User: The target is a HIT domain-containing protein from Lactobacillaceae.

Target sequence: MTTSKQTNCPFCDKPANEILLSNYLAVAFNDIHPMAPGHMLIVPRRHCQTLFDATPEEQHAMMDLLSQAKQSLDVQLHPRGYQVFSHVGQIAGQRVDHAHIHLVPVA

Starting nanobody, numbered sequentially along the chain: QVQLQESGGGLVQAGGSLRLSCVASGRSISNDNMVWFRQAPGKERKFVAAIDGGRTHYAESVKGRFTISRDNAKNTVHLQMNSLKPEDTAVYYCHSWDISANEEYWGKGTQVTVSS

Predicted complex (target, then binder):
């Protein structure tokens, strides 16, 4: 129980050059199957399964990074809006068992 | 080889103070996200405090009592713990995250015991 990562988790194993933003408890990177240009994922550094398994401190760190990611996409893409959501559980559409928030620009 | 070494733990009466230190060797931690975690027996490891650049973050249970700081010249992070309570009893772990390599390092921990 001395590691924050889980074997065979693609988010835990994200190469450093693919991490676009980070802070004390969270990272952000592009979705490899984007719904729209600029589709980003915001995830906790520690492997936990759903947004509700993240600690309050991790959730706060994720919200801070989400705001930073949105500001970056505003400059890059000038979208008219965003979808922000998390799928919790396989039945609700969760495909990777590592908590993540989708940030999807809308033109 | 990157190593983190905690020190400064021990036995203290409730209301007392301790200062923990975490000295890094093998690389500079000046640009790392540095975090203190703690783990009580039979419990999950919990976030205590973080320093990220010049910003600090604290768990609600320690806010106002603990202060994290970084001394880049000595490659060291400190945790000043004041007004200690029995519920602060735990092994305290220093954690370093090297963002540029997406690699993390853990210290071996230092025991803090707060008696009533």

All structures and outcomes here are computed predictions, not laboratory measurements.

What does the mutation Asn102Ser do to the nanobody?

Model: Computed binding goes down. Asn102, in CDR3, hydrogen-bonds through its backbone to the target's Lys5, bonds to the backbone of Lys14, and rests against Ala16 and Ile19. The serine variant has no reliable pose, but a shorter side chain plausibly cannot span this site.

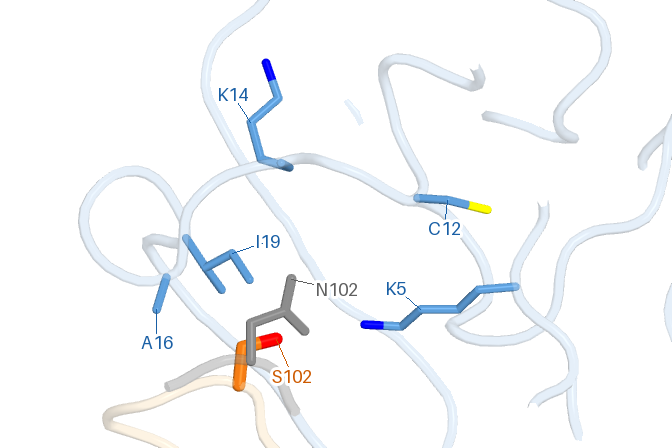
Asn102Ser near the target's Lys5, Lys14, Ala16 and Ile19, with the old side chain gray, the new one orange and target residues blue. In every panel, a dashed line is a polar contact in that particular model; the text goes by what most predictions agree on, which may be fewer bonds.

User: What about Asp52Trp/His57Ile, in CDR2?

Model: Predicted affinity is much lower. Both original residues meet the target's Tyr24, Asp52 by a hydrogen bond to its backbone and His57 by packing. Tryptophan may crowd the site and isoleucine lacks a flat ring, but without a dependable pose neither can be singled out.

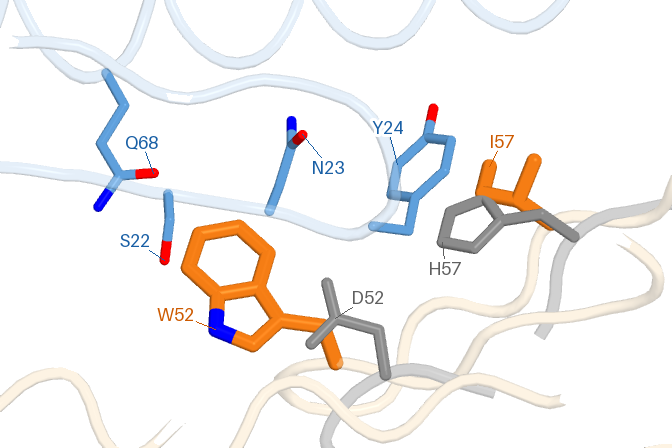
Asp52Trp/His57Ile beside the target's Asn23 and Tyr24.

User: And Glu104Lys?

Model: The modelled interface deteriorates sharply, leaving no trustworthy pose. Glu104, in CDR3, hydrogen-bonds to both the side chain and backbone of the target's Ser4. Lysine cannot accept those bonds, and its positive charge probably sits badly near the target's Lys5 and Arg45.

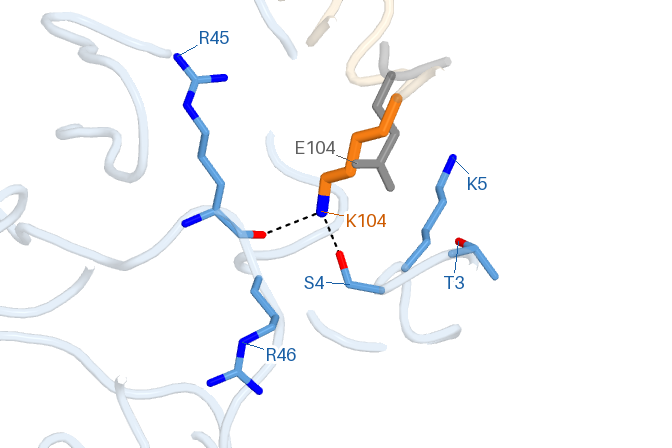
Glu104Lys with the target's Ser4, Lys5 and Arg45.

User: How does Ile99Val/Glu104Tyr fare?

Model: Computed binding goes down steeply, and the binder's placement is uncertain. Ile99 only grazes the target's Ala16 and Ser22, so I suspect the exchange of Glu104, with its bonds to Ser4, for a bulky neutral ring. This pair cannot establish that.

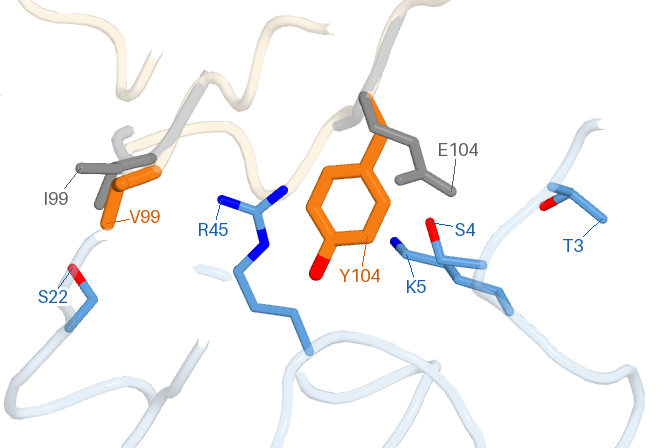
Ile99Val/Glu104Tyr overlaid on the parent's pose, near the target's Ser4, Lys5 and Ser22.

User: What happens with Ala101Leu/Glu104Gln?

Model: Predicted affinity is far lower, with no settled pose. Glutamine keeps glutamate's length and can hydrogen-bond, which suggests that the negative charge matters. However, Ala101 just brushes the target's Ala16, and a larger leucine there could also interfere.

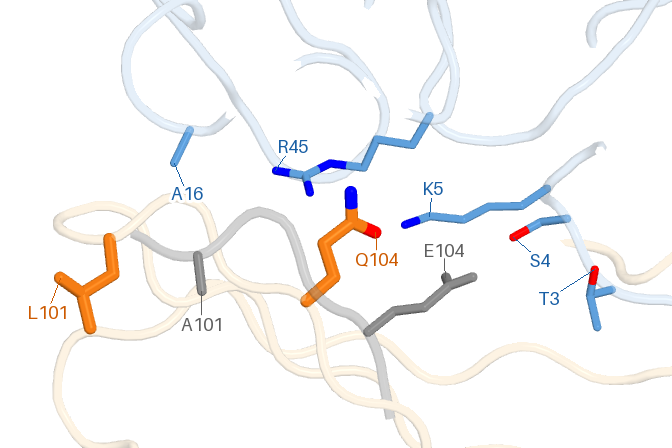
Ala101Leu/Glu104Gln near the target's Ser4, Lys5 and Ala16.

User: What about Asn33Gln/Ala59Val?

Model: The modelled interface deteriorates badly. Asn33, in CDR1, hydrogen-bonds to the backbone of the target's Asn23 and lies against Tyr24, while Ala59, in CDR2, scarcely reaches Glu57. Both replacements add bulk that may not fit, though no reliable pose shows where.

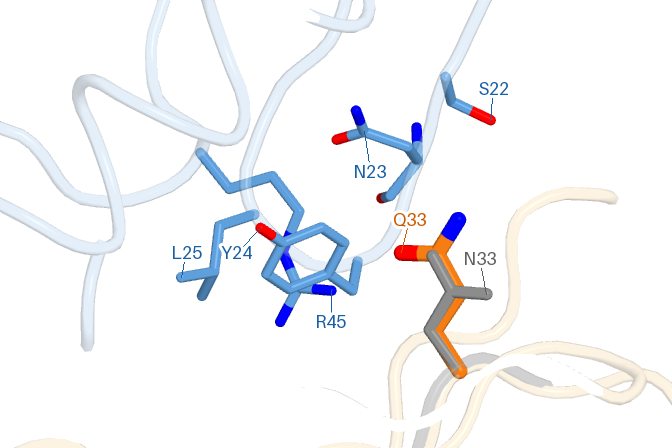
Asn33Gln overlaid on the parent's pose, beside the target's Asn23 and Tyr24.

User: And two serines, Asp52Ser/Glu104Ser?

Model: Computed binding goes down a long way, and the pose is unresolved. The variant removes two carboxylates that bond to the target, at Tyr24 and Ser4. Serine is polar but may be too short to replace either.

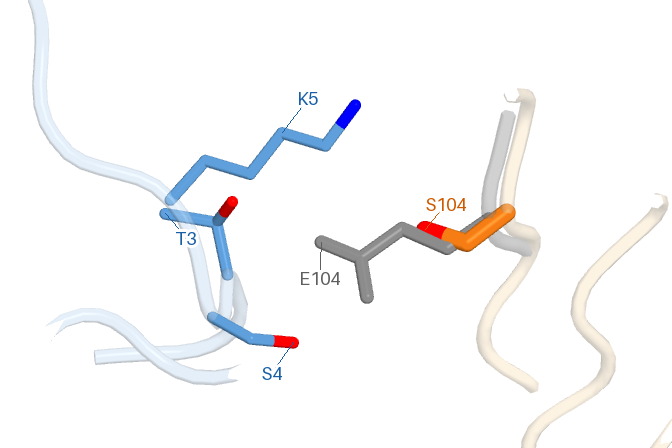
Glu104Ser overlaid on the parent's pose, near the target's Thr3, Ser4 and Lys5.

User: What does Glu104His do?

Model: Predicted affinity is much lower. Histidine can form hydrogen bonds, yet the variant finds no convincing pose. Its rigid, mostly neutral ring is apparently a poor substitute for a flexible carboxylate at the target's Ser4.

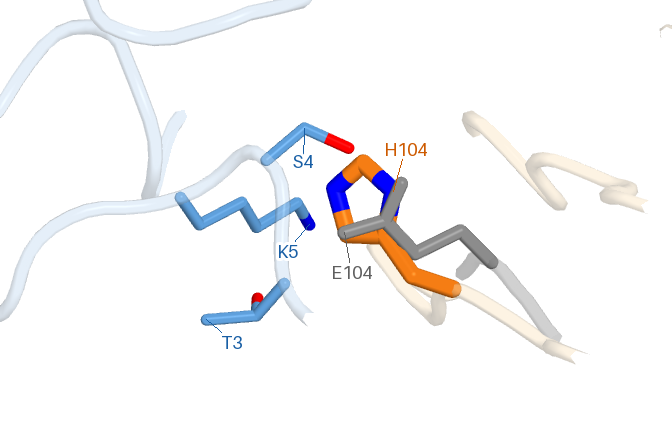
Glu104His overlaid on the parent's pose, facing the target's Ser4 and Lys5.

User: How about Asp52Ser/Asn102Trp?

Model: The modelled interface deteriorates greatly, with no credible placement. Asp52's bond to the target's Tyr24 is at stake, and tryptophan may be too large for Asn102's spot beside Ala16 and Ile19. Either mutation could be responsible.

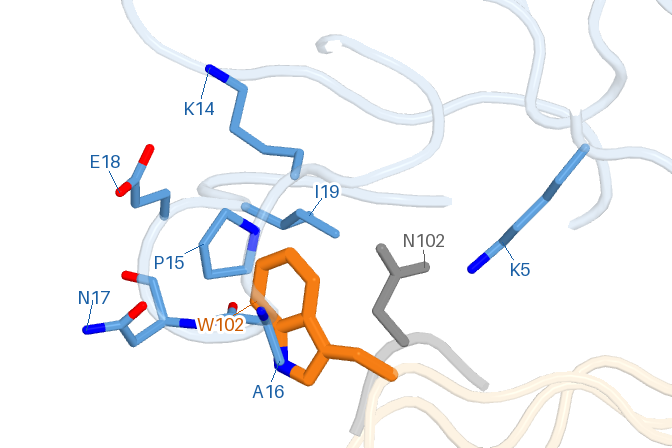
Asn102Trp overlaid on the parent's pose, among the target's Lys14, Ala16 and Ile19.

User: And Asn102Phe/Glu104Phe?

Model: Computed binding goes down heavily. Two polar CDR3 residues that bond to the target's N-terminal stretch become rings with no hydrogen-bonding groups. No firm pose emerges, but extra hydrophobic surface seems not to compensate.

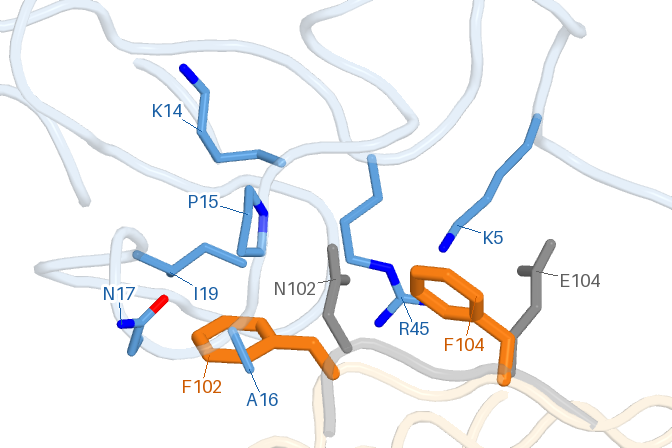
Asn102Phe/Glu104Phe overlaid on the parent's pose, near the target's Lys5, Ala16, Ile19 and Arg45.

User: What does Glu104Ser do alone?

Model: Predicted affinity is again far lower, without a reliable pose. Replacing Glu104 and its bonds to the target's Ser4 is thus enough for a large loss, so the earlier double-serine variant says little about Asp52. Lysine, histidine and serine each fall short here, consistent with a need for glutamate's charge and reach.

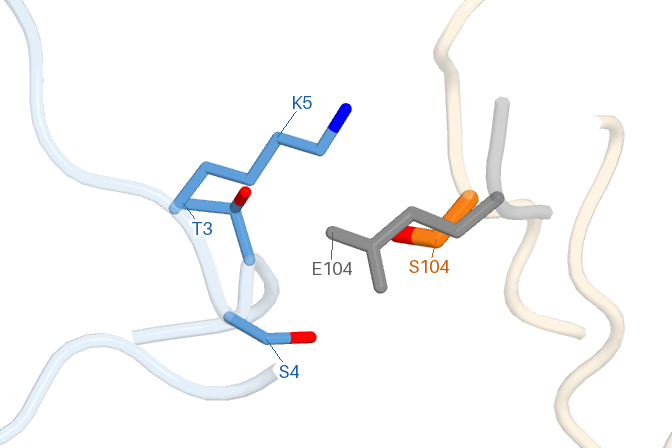
Glu104Ser alone, overlaid on the parent's pose beside the target's Ser4 and Lys5.

User: What about Asn33Thr/Ile99Phe?

Model: The modelled interface deteriorates severely. Threonine may miss Asn33's bond to the target's Asn23, and phenylalanine adds a large ring where Ile99 hardly made contact. With the pose in doubt, both explanations remain open.

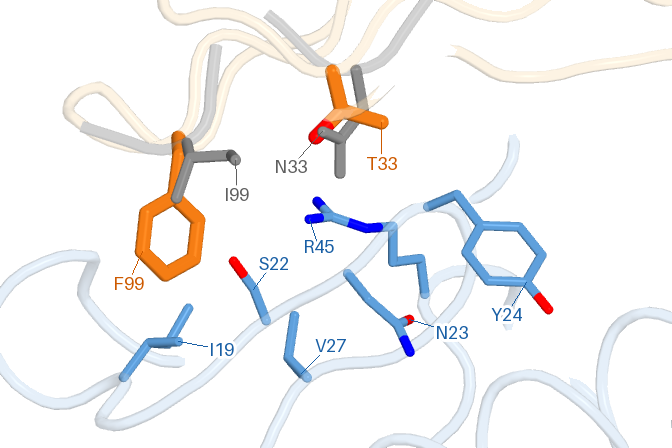
Asn33Thr/Ile99Phe near the target's Ile19, Ser22, Asn23 and Tyr24.

User: How does His57Phe/Trp97Ile fare?

Model: Computed binding goes up substantially, and this variant becomes the parent sequence. Phe57 packs against the target's Tyr24, as histidine did. In CDR3, Trp97 lay against the target's Ser22, Val27 and Arg45, whereas Ile97 meets Tyr24 and Arg45.

Elsewhere, the binder's Val35 gains contact with Tyr24, its Phe37 reaches Leu25, and its Glu60 backbone bonds to the target's Glu57. Asn33 loses its hold on Asn23 and Tyr24, and Asn102 its bond to Lys14. The binder seems to resettle with more hydrophobic packing around Tyr24 and Leu25, though the two mutations' shares cannot be separated.

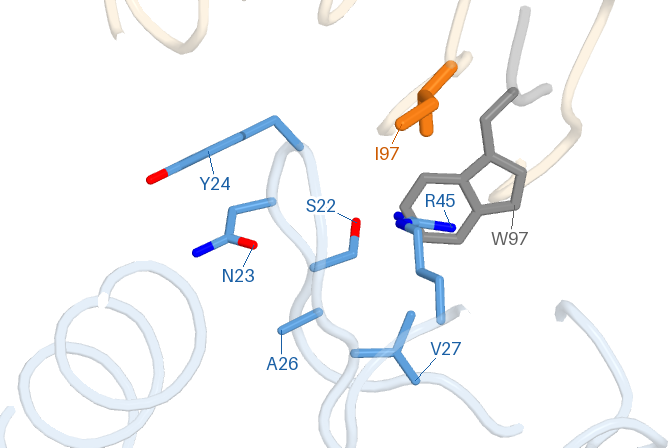
Trp97Ile with the target's Ser22, Tyr24, Val27 and Arg45.

User: What does Ile99Pro do to that parent?

Model: Predicted affinity is higher, so the proline is carried forward. The contacts don't explain it: neither residue touches the target steadily, and the binder's Trp106 loses its packing on the target's Thr2. Proline may stiffen CDR3 in a useful shape, but that is conjecture.

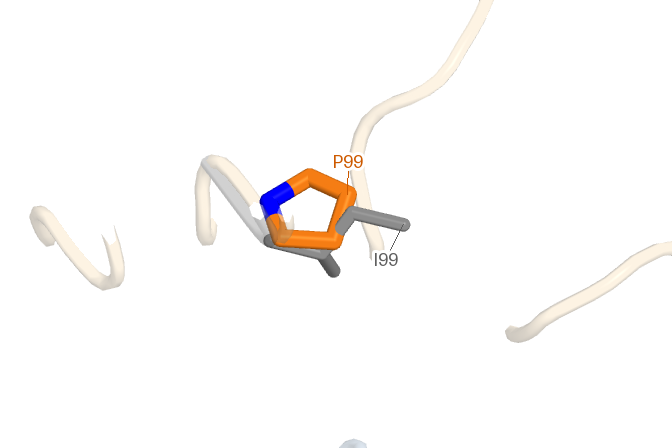
Ile99Pro, with no target residue close enough to be drawn.

User: And Asn33Thr/Asp52Gln?

Model: The modelled interface deteriorates markedly. Thr33 packs on the target's Tyr24, which Asn33 now only skims. But where Asp52 touched Asn23 and Tyr24 and bonded to the Tyr24 backbone, Gln52 keeps only the Asn23 contact. The binder's Asn102 also loses hydrogen bonds to Ala16 and Ser22. Those losses may together outweigh the new packing.

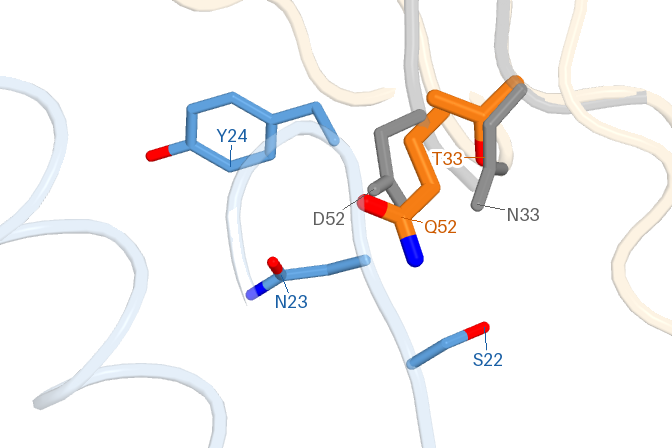
Asn33Thr/Asp52Gln beside the target's Ser22, Asn23 and Tyr24.

User: What about Asn33Val/Ala101Thr?

Model: Computed binding goes up, making this the new parent sequence. Val33 sets a small nonpolar side chain against the target's Tyr24, while Thr101, like alanine, merely grazes Ala16. That points toward valine, although it is not tested alone. Asp52 loses its contacts with Asn23 and Tyr24 here, so its hydrogen bond appears dispensable and may not explain the previous variant's drop.

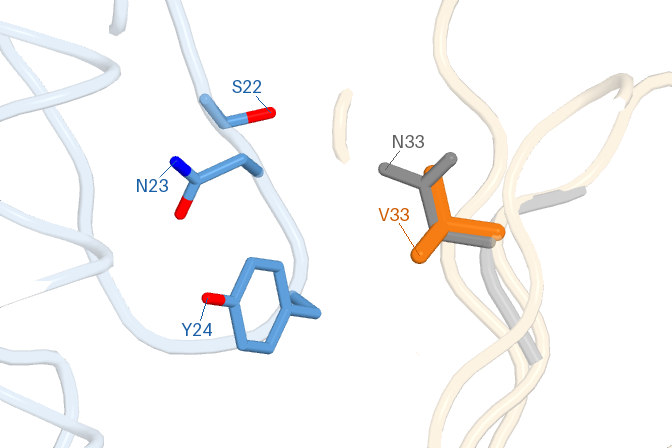
Asn33Val next to the target's Ser22, Asn23 and Tyr24.

User: What happens with Phe57Leu?

Model: Predicted affinity is lower, and Phe57 stays. Leucine still packs on the target's Tyr24, so the difference probably lies in the quality of the contact: a broad aromatic ring may fit the tyrosine better than a branched aliphatic chain.

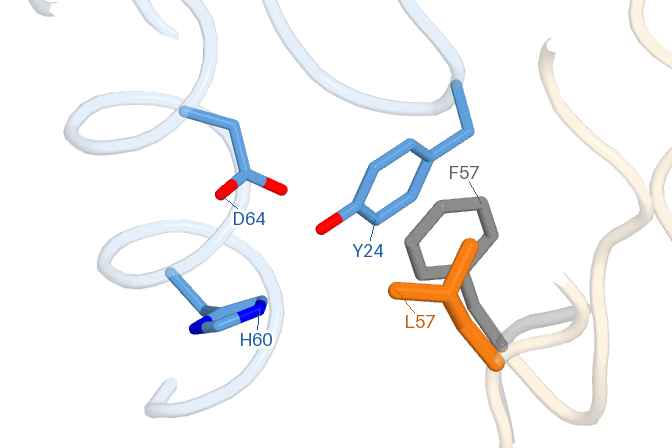
Phe57Leu with the target's Tyr24, His60 and Asp64.

User: And Phe57Asn/Asn102Gly?

Model: The modelled interface deteriorates considerably. Asn57 keeps contact with the target's Tyr24 and adds a hydrogen bond to it, and the binder's Ala59 gains packing on Glu57. However, Asn102 packed on Ala16 and Ile19 and bonded to both their backbones and to Ser22, whereas glycine only brushes Ala16. The salt bridge from the binder's Glu44 to the target's Arg46 also disappears. Losing the Asn102 network is a likely cause, though removing the ring at 57 may contribute.

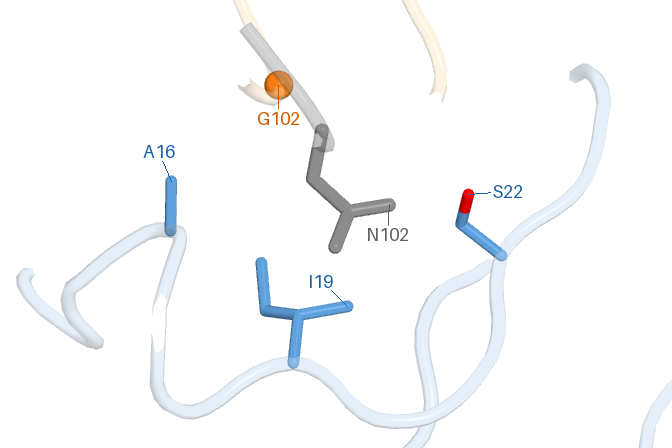
Asn102Gly near the target's Ala16, Ile19 and Ser22.

User: Which design is best overall?

Model: The one carrying Asn33Val/His57Phe/Trp97Ile/Ile99Pro/Ala101Thr. Its predicted affinity is far higher than the starting nanobody's, and its interface is modelled with confidence.

Final sequence: QVQLQESGGGLVQAGGSLRLSCVASGRSISNDVMVWFRQAPGKERKFVAAIDGGRTFYAESVKGRFTISRDNAKNTVHLQMNSLKPEDTAVYYCHSIDPSTNEEYWGKGTQVTVSS

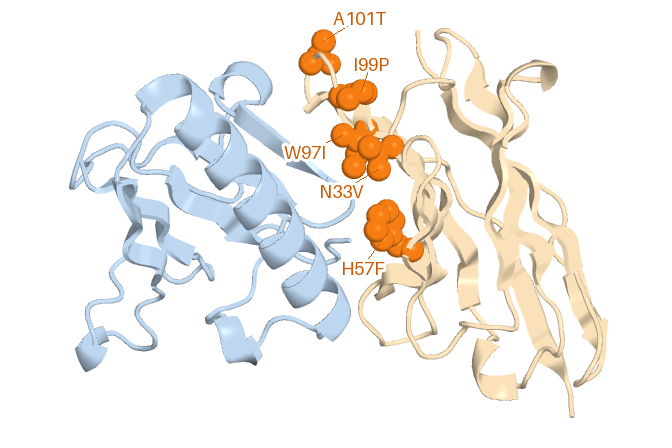
The whole final complex, with the target pale blue, the binder pale orange and side chains that differ from the start as orange spheres.

User: What does this target want from a binder?

Model: The predictions favor a hydrophobic cradle for the target's Tyr24 and Leu25. The binder's Val33, Val35, Phe47, Ala50 and Phe57 surround Tyr24, while Phe37 and Phe47 cover Leu25. Phenylalanine does better than leucine at 57, and small nonpolar valine appears to suit 33. In CDR3, they favor proline at 99 and, in combination with Phe57, isoleucine at 97 against the target's Arg45.

Around that core, the predictions favor specific polar partners. The binder's Asn102 bonds to the target's Ala16, Ile19 and Ser22, and its Glu104 now forms salt bridges with the target's Lys5 and Arg45. Further bridges join the binder's Glu44 to Arg46 and its Arg55 to Asp64, and its framework Arg45 and Trp106 pack on the target's Met1, though none of those four binder positions is varied.

Above all, the predictions argue against replacing Glu104 or Asn102. Every variant that removes the negative charge at 104, or puts a smaller or aromatic residue at 102, has lower computed binding.